The target is the small subunit of nitrite reductase [NAD(P)H] from Pseudomonadota, with this sequence: MSVTPSEWIAVCELGDIPPLGARVVTRPAGAPIALFRTASDTVFALLDRCPHKGGPLSQGIVHGEQVACPLHGFNIAFESGRALPPDDGCATVFRVKREGDAVLLDRAEFATLGVDAAPQPVAFVAPGAAA
The starting binder, a 91-residue miniprotein, has this sequence: QFSFFYHSSRYRKIFRKYRDDEDFAVIIAELIRFLFYNDDDLGEEFFREFRRYRREGYSHKEILEKLLDLLAGDRELLEAFFKYIEENILR

Computed backbone of the complex, before any changes:
């Protein structure tokens, strides 16, 4: 049995992600992936679903290396996916990297990770909010 | 009573330390969380306004100013928020 090297897929460019903001990457199946851009142009990726009530983290407030969830303002750290004290819970973290301006996700994770997650609450799926 | 005067004086005391737009994003996140502790509907309303202003291209500083102006109709809640920030965010 051999270990297959990870394959990476380009999903957008850094410029497609607003500073201190997010871009949604839709998938054929499952909840979308949120790409976050920090003030230092570091990119992080989480399942676009808050661990508490499933609110879309992409619509949150990005600051430092964390995002405040739109449902109750819970802060989720990008690196670990964990809610910051006093809250608890964990968002699904996706591997992401940059090659120049290209933003890449792991192909296996894109296909399978978090695809069983419950749908986002309808109240936060804004009309015209495309990935 | 002049909410502009109140906000200008209080804003200067609280915000003279901060210049980076990210600092104002932190304050907005704290405001929204504070509002959720007081009233889920109010927290949802203000978060909805935040998302709208971001889509309209406003900076976090501009958004904070707009959200505090919206809150100014409830002077007790606005004062409680400023006290919370002074005690927990400003050293």
């Amino acid at each position: 049995m051999s270990v297959t090297p990870s394959e990476w897929i380009a999903v957008c460019e850094l410029g497609d992600i607003p500073p201190l903001g997010a871009r949604v990457v839709t998938r054929p199946a499952g909840a979308p992936i949120a790409l976050f851009r920090t003030a230092s142009d570091t990119v992080f990726a989480l399942l676009d679903r808050c661990p508490h009530k499933g609110g879309p983290l992409s619509q949150g407030i990005v600051h430092g290396e964390q995002v405040a969830c739109p449902l109750h303002g819970f802060n989720i750290a990008f690196e670990s996916g964990r809610a910051l004290p006093p809250d608890d819970g964990c968002a699904t973290v996706f591997r992401v990297k940059r090659e120049g301006d290209a933003v890449l996700l792991d192909r296996a994770e894109f296909a399978t990770l978090g695809v069983d997650a419950a749908p986002q609450p309808v109240a936060f799926v804004a009309p015209g909010a495309a990935a | 009573q002049f909410s502009f005067f109140y906000h200008s004086s209080r804003y200067r005391k609280i915000f003279r330390k901060y210049r980076d737009d990210e600092d104002f994003a932190v304050i907005i996140a704290e405001l929204i969380r504070f509002l959720f502790y007081n009233d889920d509907d109010l927290g949802e309303e203000f978060f909805r306004e935040f998302r709208r202003y971001r889509r309209e291209g406003y900076s976090h500083k501009e958004i904070l100013e707009k959200l505090l102006d919206l809150l100014a109709g409830d002077r007790e809640l606005l004062e409680a928020f400023f006290k919370y920030i002074e005690e927990n965010i400003l050293r």
Every structure and every binding outcome described here was computed, and none was measured in a laboratory.

Trial 1 made the substitution R54K in the starting design, which served as the first reference, meaning the best design so far. Arg54 sat on helix 3 of the binder, where its side chain hydrogen-bonded to the backbone of the target's Pro19 and Leu20. Introducing R54K gave a predicted decline in binding, so the reference stayed as it was. Lys54 only grazed Pro19 and Leu20, and the hydrogen bonds were gone. Lysine keeps the positive charge but has fewer hydrogen-bonding groups than arginine, which probably explains the loss.

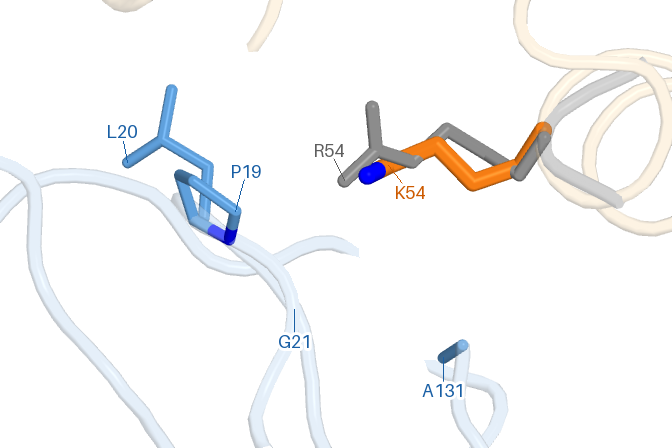
Close-up of R54K, with the old side chain in gray, the new one in orange and the target's Pro19, Leu20, Gly21 and Ala131 in blue. In every panel, a dashed line is a polar contact in that particular model; the text follows the consensus of the predictions, so the two can differ.

Trial 2 combined E22D/F36Y/F47W. On helix 2, Glu22 touched the target's Leu20 and His63 and hydrogen-bonded to the backbone of Gly64, while Phe36 lay against Leu71 and His72. On helix 3, Phe47 covered Gly60, Ile61, Cys69 and Pro70. In the model, the trio rendered the binder less sticky toward the target, and the reference was kept. Asp22 held its contacts and added Ala39, and Trp47 gained Gln59 and a hydrogen bond to the backbone of Pro70. However, Tyr36 lost Leu71, and the binder's Arg54 swapped its hydrogen bonds at Pro19 and Leu20 for one at Gly60. That swap may have contributed, given trial 1, but the three substitutions cannot be separated.

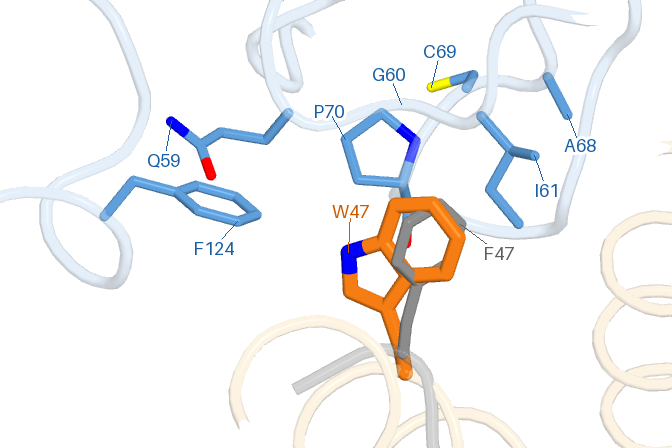
Close-up of F47W, with the target's Gln59, Gly60, Ile61, Ala68, Cys69, Pro70 and Phe124.

Trial 3 tested F36R alone, replacing the aromatic ring that rested on the target's Leu71 and His72. As far as predicted binding went, F36R was detrimental, and the reference did not change. Arg36 hydrogen-bonded to the backbone of Pro70 and Leu71, and the binder's Phe47 picked up Gln59, but Ile28 on helix 2 lost its contact with the target's Ile61. The new polar contacts perhaps did not repay the lost nonpolar ones.

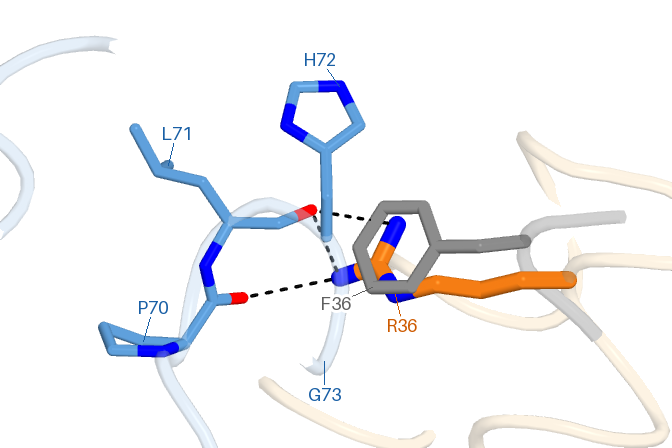
Close-up of F36R, with the target's Pro70, Leu71, His72 and Gly73.

Trial 4 returned to position 22 with E22L, removing the acid that touched the target's Leu20 and His63 and hydrogen-bonded to the backbone of Gly64. With E22L included, the binder was predicted to underperform the reference by a wide margin, so Glu22 stayed. The model could not place this variant reliably, so its contacts cannot be read. A likely factor is that leucine's side chain cannot form the hydrogen bond to Gly64.

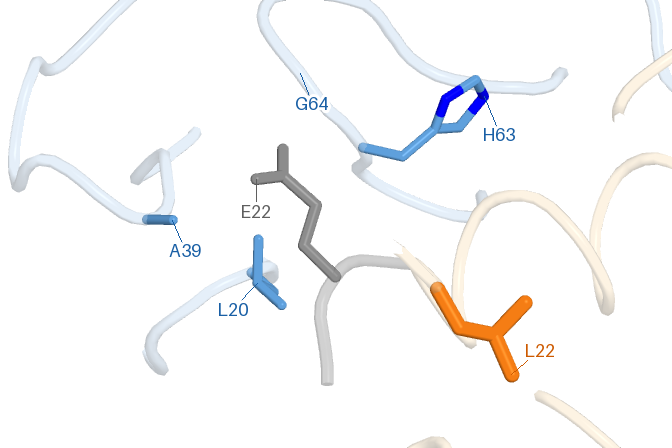
Close-up of E22L, with the variant laid onto the earlier design's pose, and the target's Leu20, Ala39, His63 and Gly64.

Trial 5 combined E22D/F36R/F47M. The old residues were those of trial 2: Glu22 at Leu20, His63 and Gly64, Phe36 at Leu71 and His72, and Phe47 across Gly60, Ile61, Cys69 and Pro70. Judged against the reference, the combination conferred improved predicted binding, and all three substitutions were carried forward. Asp22 kept the earlier contacts and added the target's Ala39. Arg36 hydrogen-bonded to the backbone of Pro70 and Leu71 while still touching His72, and Met47 kept all but Cys69. Nearby, the binder's Asp21 reached Leu20 and Ala25 reached His63, though Ile28 lost Ile61. F36R had fared worse alone, so the gain probably depended on E22D, F47M or the combination; no trial isolated which.

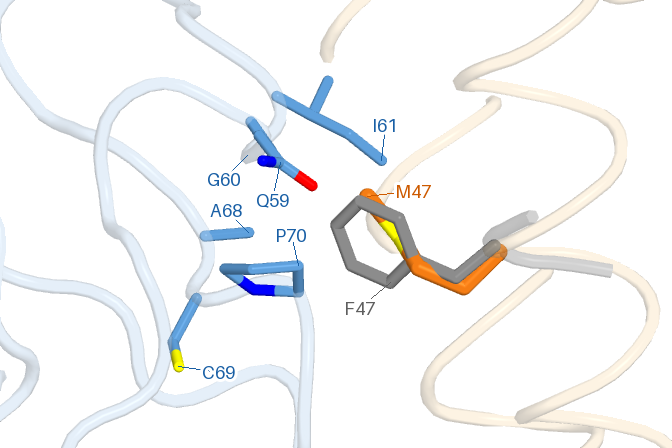
Close-up of F47M, with the target's Gln59, Gly60, Ile61, Ala68, Cys69 and Pro70.

Trial 6 made R33F on helix 2. Arg33 hydrogen-bonded to the backbone of the target's Gly73 and formed a salt bridge with Asp87. Introducing R33F brought a large predicted decline in binding, and Arg33 was retained. No trustworthy placement emerged for Phe33. Phenylalanine has no charge to pair with Asp87, which is the probable cause.

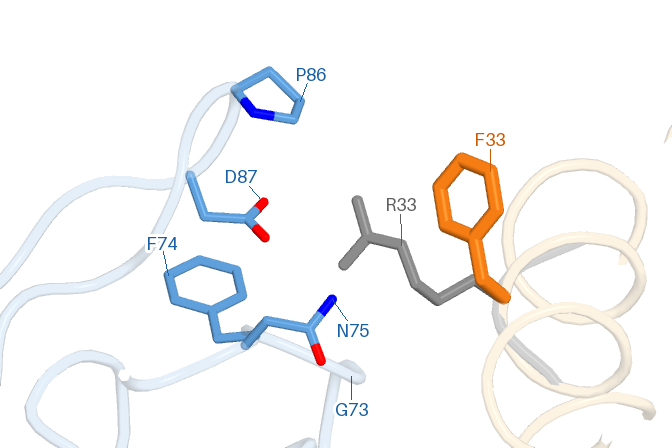
Close-up of R33F, with the variant laid onto the earlier design's pose, and the target's Gly73, Phe74, Asn75, Pro86 and Asp87.

Trial 7 combined A25S/I28V/F50H. Ala25 touched the target's His63, Ile28 just brushed Ile61, and Phe50 on helix 3 lay against Ile61. The modelled binder became far less sticky toward the target, and none of the three was kept. Ser25 still met His63 and added a hydrogen bond to the backbone of Val62, Val28 still brushed Ile61, and His50 still touched it. The one recorded loss was the contact between the binder's Asp22 and His63. That seems too little to explain so large a drop, and the blame cannot be divided.

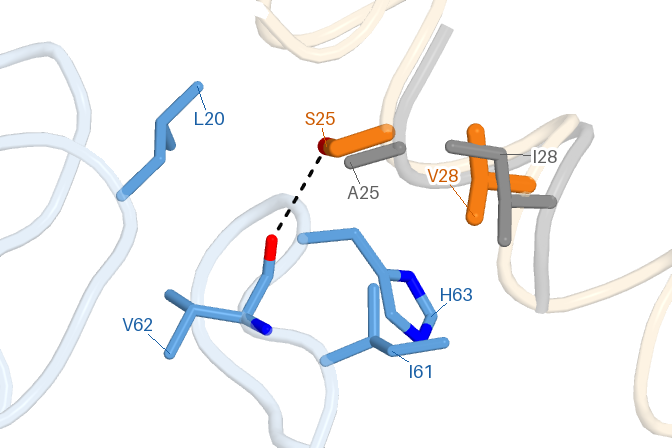
Close-up of A25S and I28V, with the target's Leu20, Ile61, Val62 and His63.

Trial 8 made R33A, again removing the side chain that bonded to the backbone of the target's Gly73 and paired with Asp87. For predicted binding, R33A was strongly detrimental, and the reference held. Ala33 made no lasting contact with the target. Like phenylalanine, alanine cannot replace the positive charge, so the result fits the same inference as trial 6.

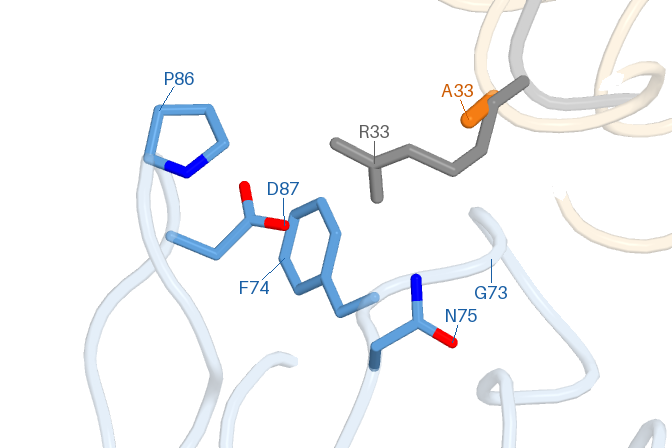
Close-up of R33A, with the target's Gly73, Phe74, Asn75, Pro86 and Asp87.

Trial 9 combined A25Q/I28H/M47F. Ala25 touched the target's His63, Ile28 grazed Ile61, and Met47 contacted Gly60, Ile61 and Pro70. With these substitutions, the binder was expected to fall far short of the reference, which was left alone. None of the three new side chains was placed with confidence, so the contacts offer no explanation. Phe47 had been accommodated in the starting design, which hints that the larger, more polar residues at 25 and 28 mattered more, but this was not isolated.

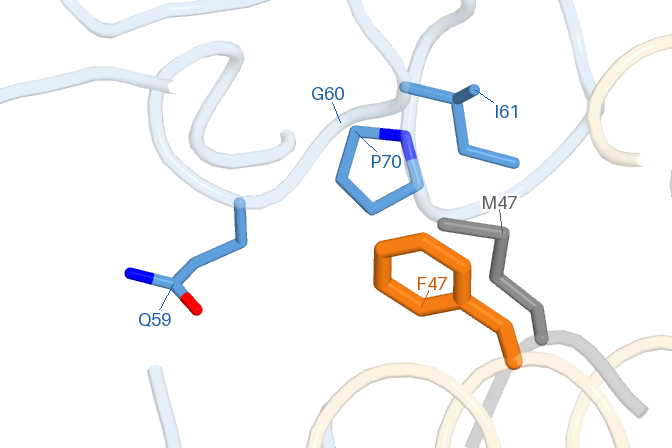
Close-up of M47F, with the target's Gln59, Gly60, Ile61 and Pro70.

Trial 10 combined F15R/R33F/R54K. Phe15, on helix 1, had no steady contact with the target. Arg33 held Gly73 and Asp87, and Arg54 held the backbone of Pro19 and Leu20. Judged against the reference, the set conferred greatly diminished predicted binding and was dropped. Arg15 was as detached as Phe15 had been. Phe33 touched Gly73 but had no salt bridge, Lys54 only skimmed Pro19 and Leu20, and the binder's Asp21 and Ala25 lost their contacts with Leu20 and His63. Losing the charge at 33 is a plausible main cause, in line with trials 6 and 8.

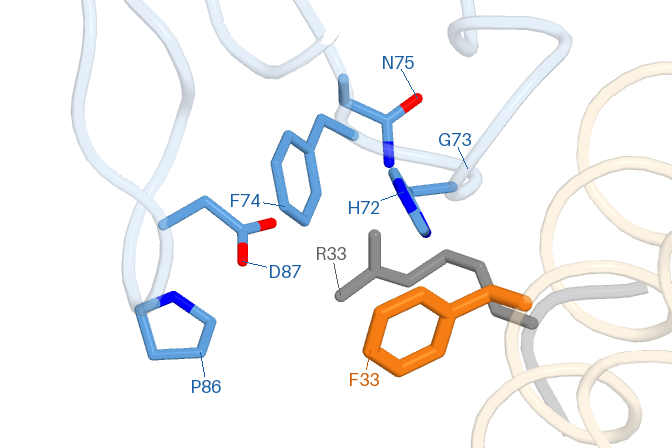
Close-up of R33F, with the target's His72, Gly73, Phe74, Asn75, Pro86 and Asp87.

Trial 11 made I32L on helix 2, where Ile32 barely met the target's Ile61. Introducing I32L led to a predicted decline in binding, so Ile32 remained. Leu32 actually made fuller contact with Ile61, but the binder's Ala25 lost His63. The contacts point both ways and do not settle the cause.

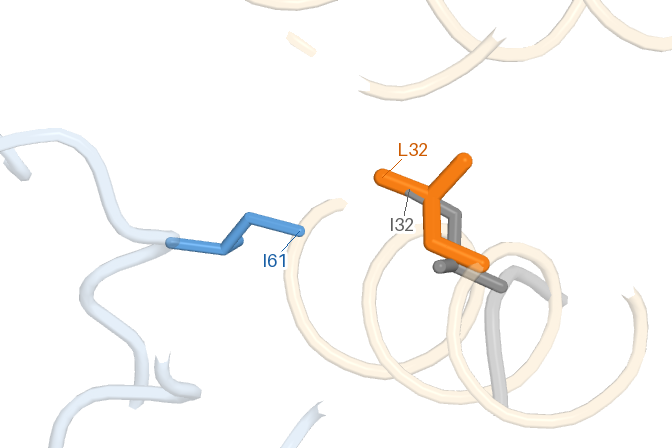
Close-up of I32L, with the target's Ile61.

Trial 12 combined A25G/A29F/I32L. Ala25 touched the target's His63, Ala29 rested on Ile61, and Ile32 brushed Ile61. The model rendered this binder much less sticky toward the target, and the reference was unchanged. None of the new residues had a dependable position. Phenylalanine is far larger than alanine, so crowding at 29 is a reasonable suspicion, though not one this trial can isolate.

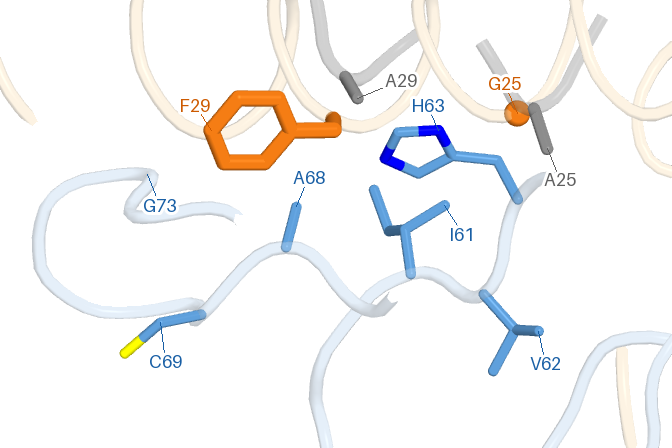
Close-up of A29F and A25G, with the target's Ile61, Val62, His63, Ala68, Cys69 and Gly73.

Trial 13 tested A25L alone, at the alanine that touched the target's His63. For predicted binding, A25L was severely detrimental, and Ala25 was kept. The model again gave no reliable placement. Leucine may simply be too large for this spot.

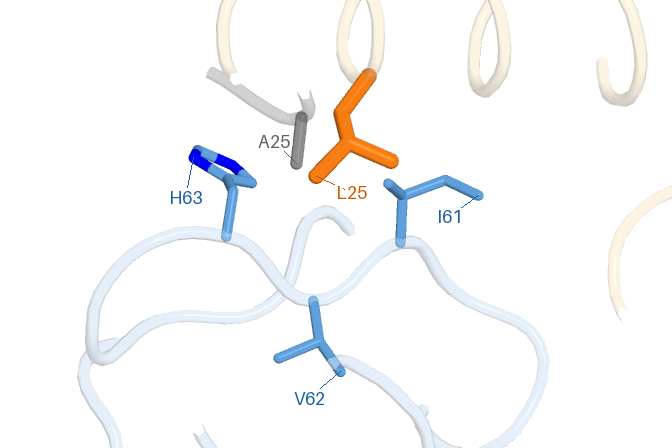
Close-up of A25L, with the target's Ile61, Val62 and His63.

Trial 14 made M47A, cutting back the side chain that touched the target's Gly60, Ile61 and Pro70. With M47A, the binder was predicted to underperform the reference, and Met47 stayed. Ala47 had no lasting contact with the target, and the binder's Ala25 also lost His63. Alanine is probably too small to cover this nonpolar patch.

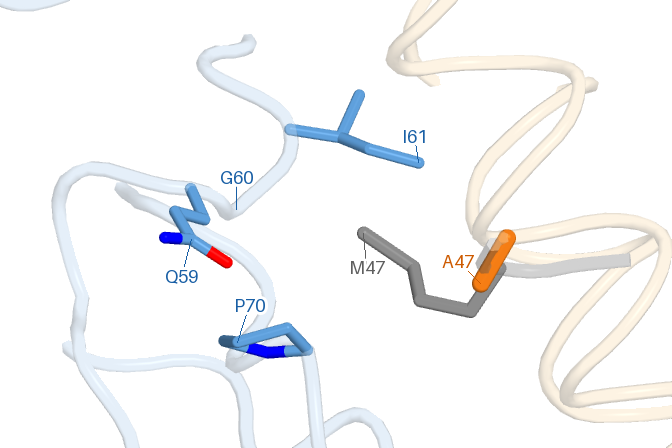
Close-up of M47A, with the target's Gln59, Gly60, Ile61 and Pro70.

Trial 15 made F50Y at the helix 3 residue that lay against the target's Ile61. Judged against the reference, F50Y conferred improved predicted binding, and Tyr50 was carried forward. Tyr50 kept the contact with Ile61, while the binder's Ala25 lost His63 and Arg51 lost a hydrogen bond to Gln59. The listed contacts therefore do not account for the gain. All they show is that the aromatic ring could gain a hydroxyl without giving up Ile61.

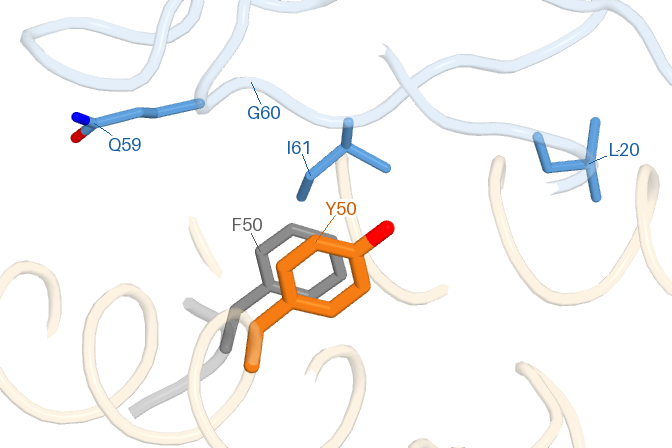
Close-up of F50Y, with the target's Leu20, Gln59, Gly60 and Ile61.

Trial 16 made R51V on helix 3, where Arg51 now touched only the target's Gln59. Introducing R51V yielded a predicted improvement in binding, and Val51 joined the reference. Val51 kept Gln59 and added Phe124 and Val125, while the binder's Glu44, Met47 and Arg48 all gained contact with Phe124. A nonpolar side chain probably suits these nonpolar neighbors better than a charged one.

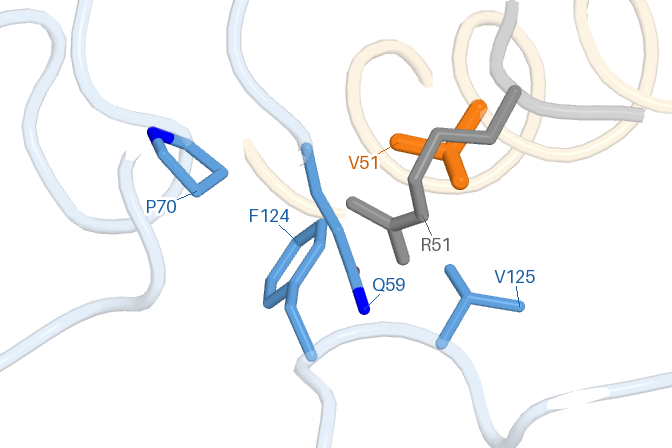
Close-up of R51V, with the target's Gln59, Pro70, Phe124 and Val125.

Trial 17 made E44F, replacing the helix 3 glutamate that touched the target's Phe124. In the model, E44F left the binder less sticky toward the target, and Glu44 was retained. Phe44 still met Phe124, but the binder's Val51 lost Val125 and Arg55 lost its hydrogen bond to the backbone of Ala126. Those losses nearby may have outweighed any benefit from a second aromatic ring.

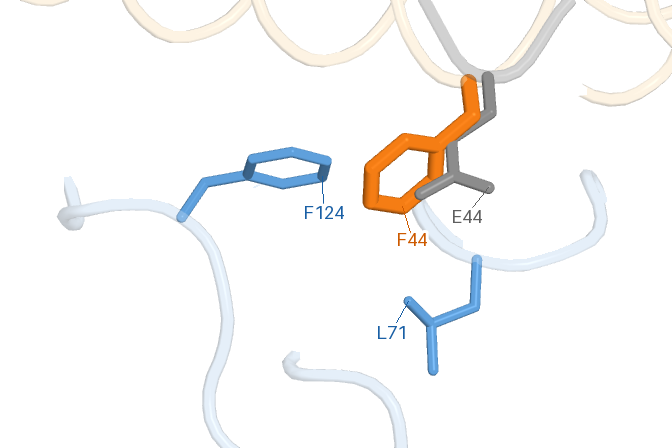
Close-up of E44F, with the target's Leu71 and Phe124.

The best design overall was therefore the one from trial 16, carrying E22D/F36R/F47M/F50Y/R51V relative to the start. It was predicted to bind far better than the starting design, with a confidently modelled interface, and its sequence is: QFSFFYHSSRYRKIFRKYRDDDDFAVIIAELIRFLRYNDDDLGEEFMREYVRYRREGYSHKEILEKLLDLLAGDRELLEAFFKYIEENILR

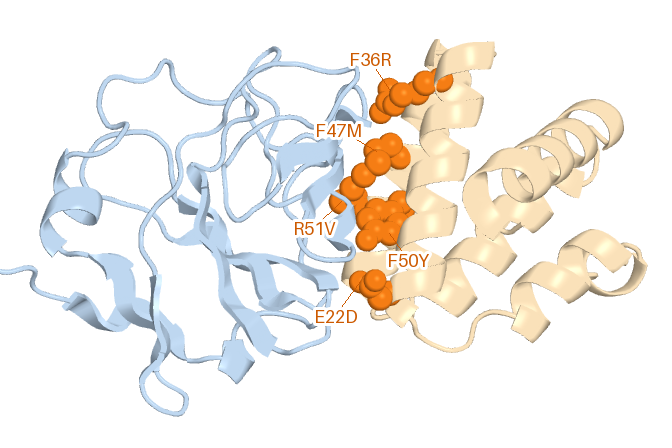
The whole final complex, with the target in pale blue, the binder in pale orange and the side chains that differ from the start as orange spheres.

For this target, the predictions favor a binder whose helices 2 and 3 carry most of the interface. Position 33 needs arginine, for the backbone of Gly73 and the charge of Asp87; every replacement tried there came with a large predicted loss. Position 54 also favors arginine over lysine, for the backbone of Pro19 and Leu20. Position 22 favors an acid that can reach Gly64, and leucine was a poor substitute.

Met47 served well over Gly60, Ile61 and Pro70, where alanine was too little. Tyrosine was favored at 50, against Ile61, and valine at 51, beside Phe124 and Val125. Arg36 worked as part of a combination but not alone in the starting design, so its value seems to depend on its surroundings.

Ala25 is best left alone: leucine failed there by itself, and serine, glutamine and glycine appeared only in combinations that fared badly. Enlarging Ala29 is also suspect, though untested alone. Finally, extra contact is no guarantee of a gain: I32L touched Ile61 more fully, and E44F kept Phe124, yet both were predicted to weaken binding.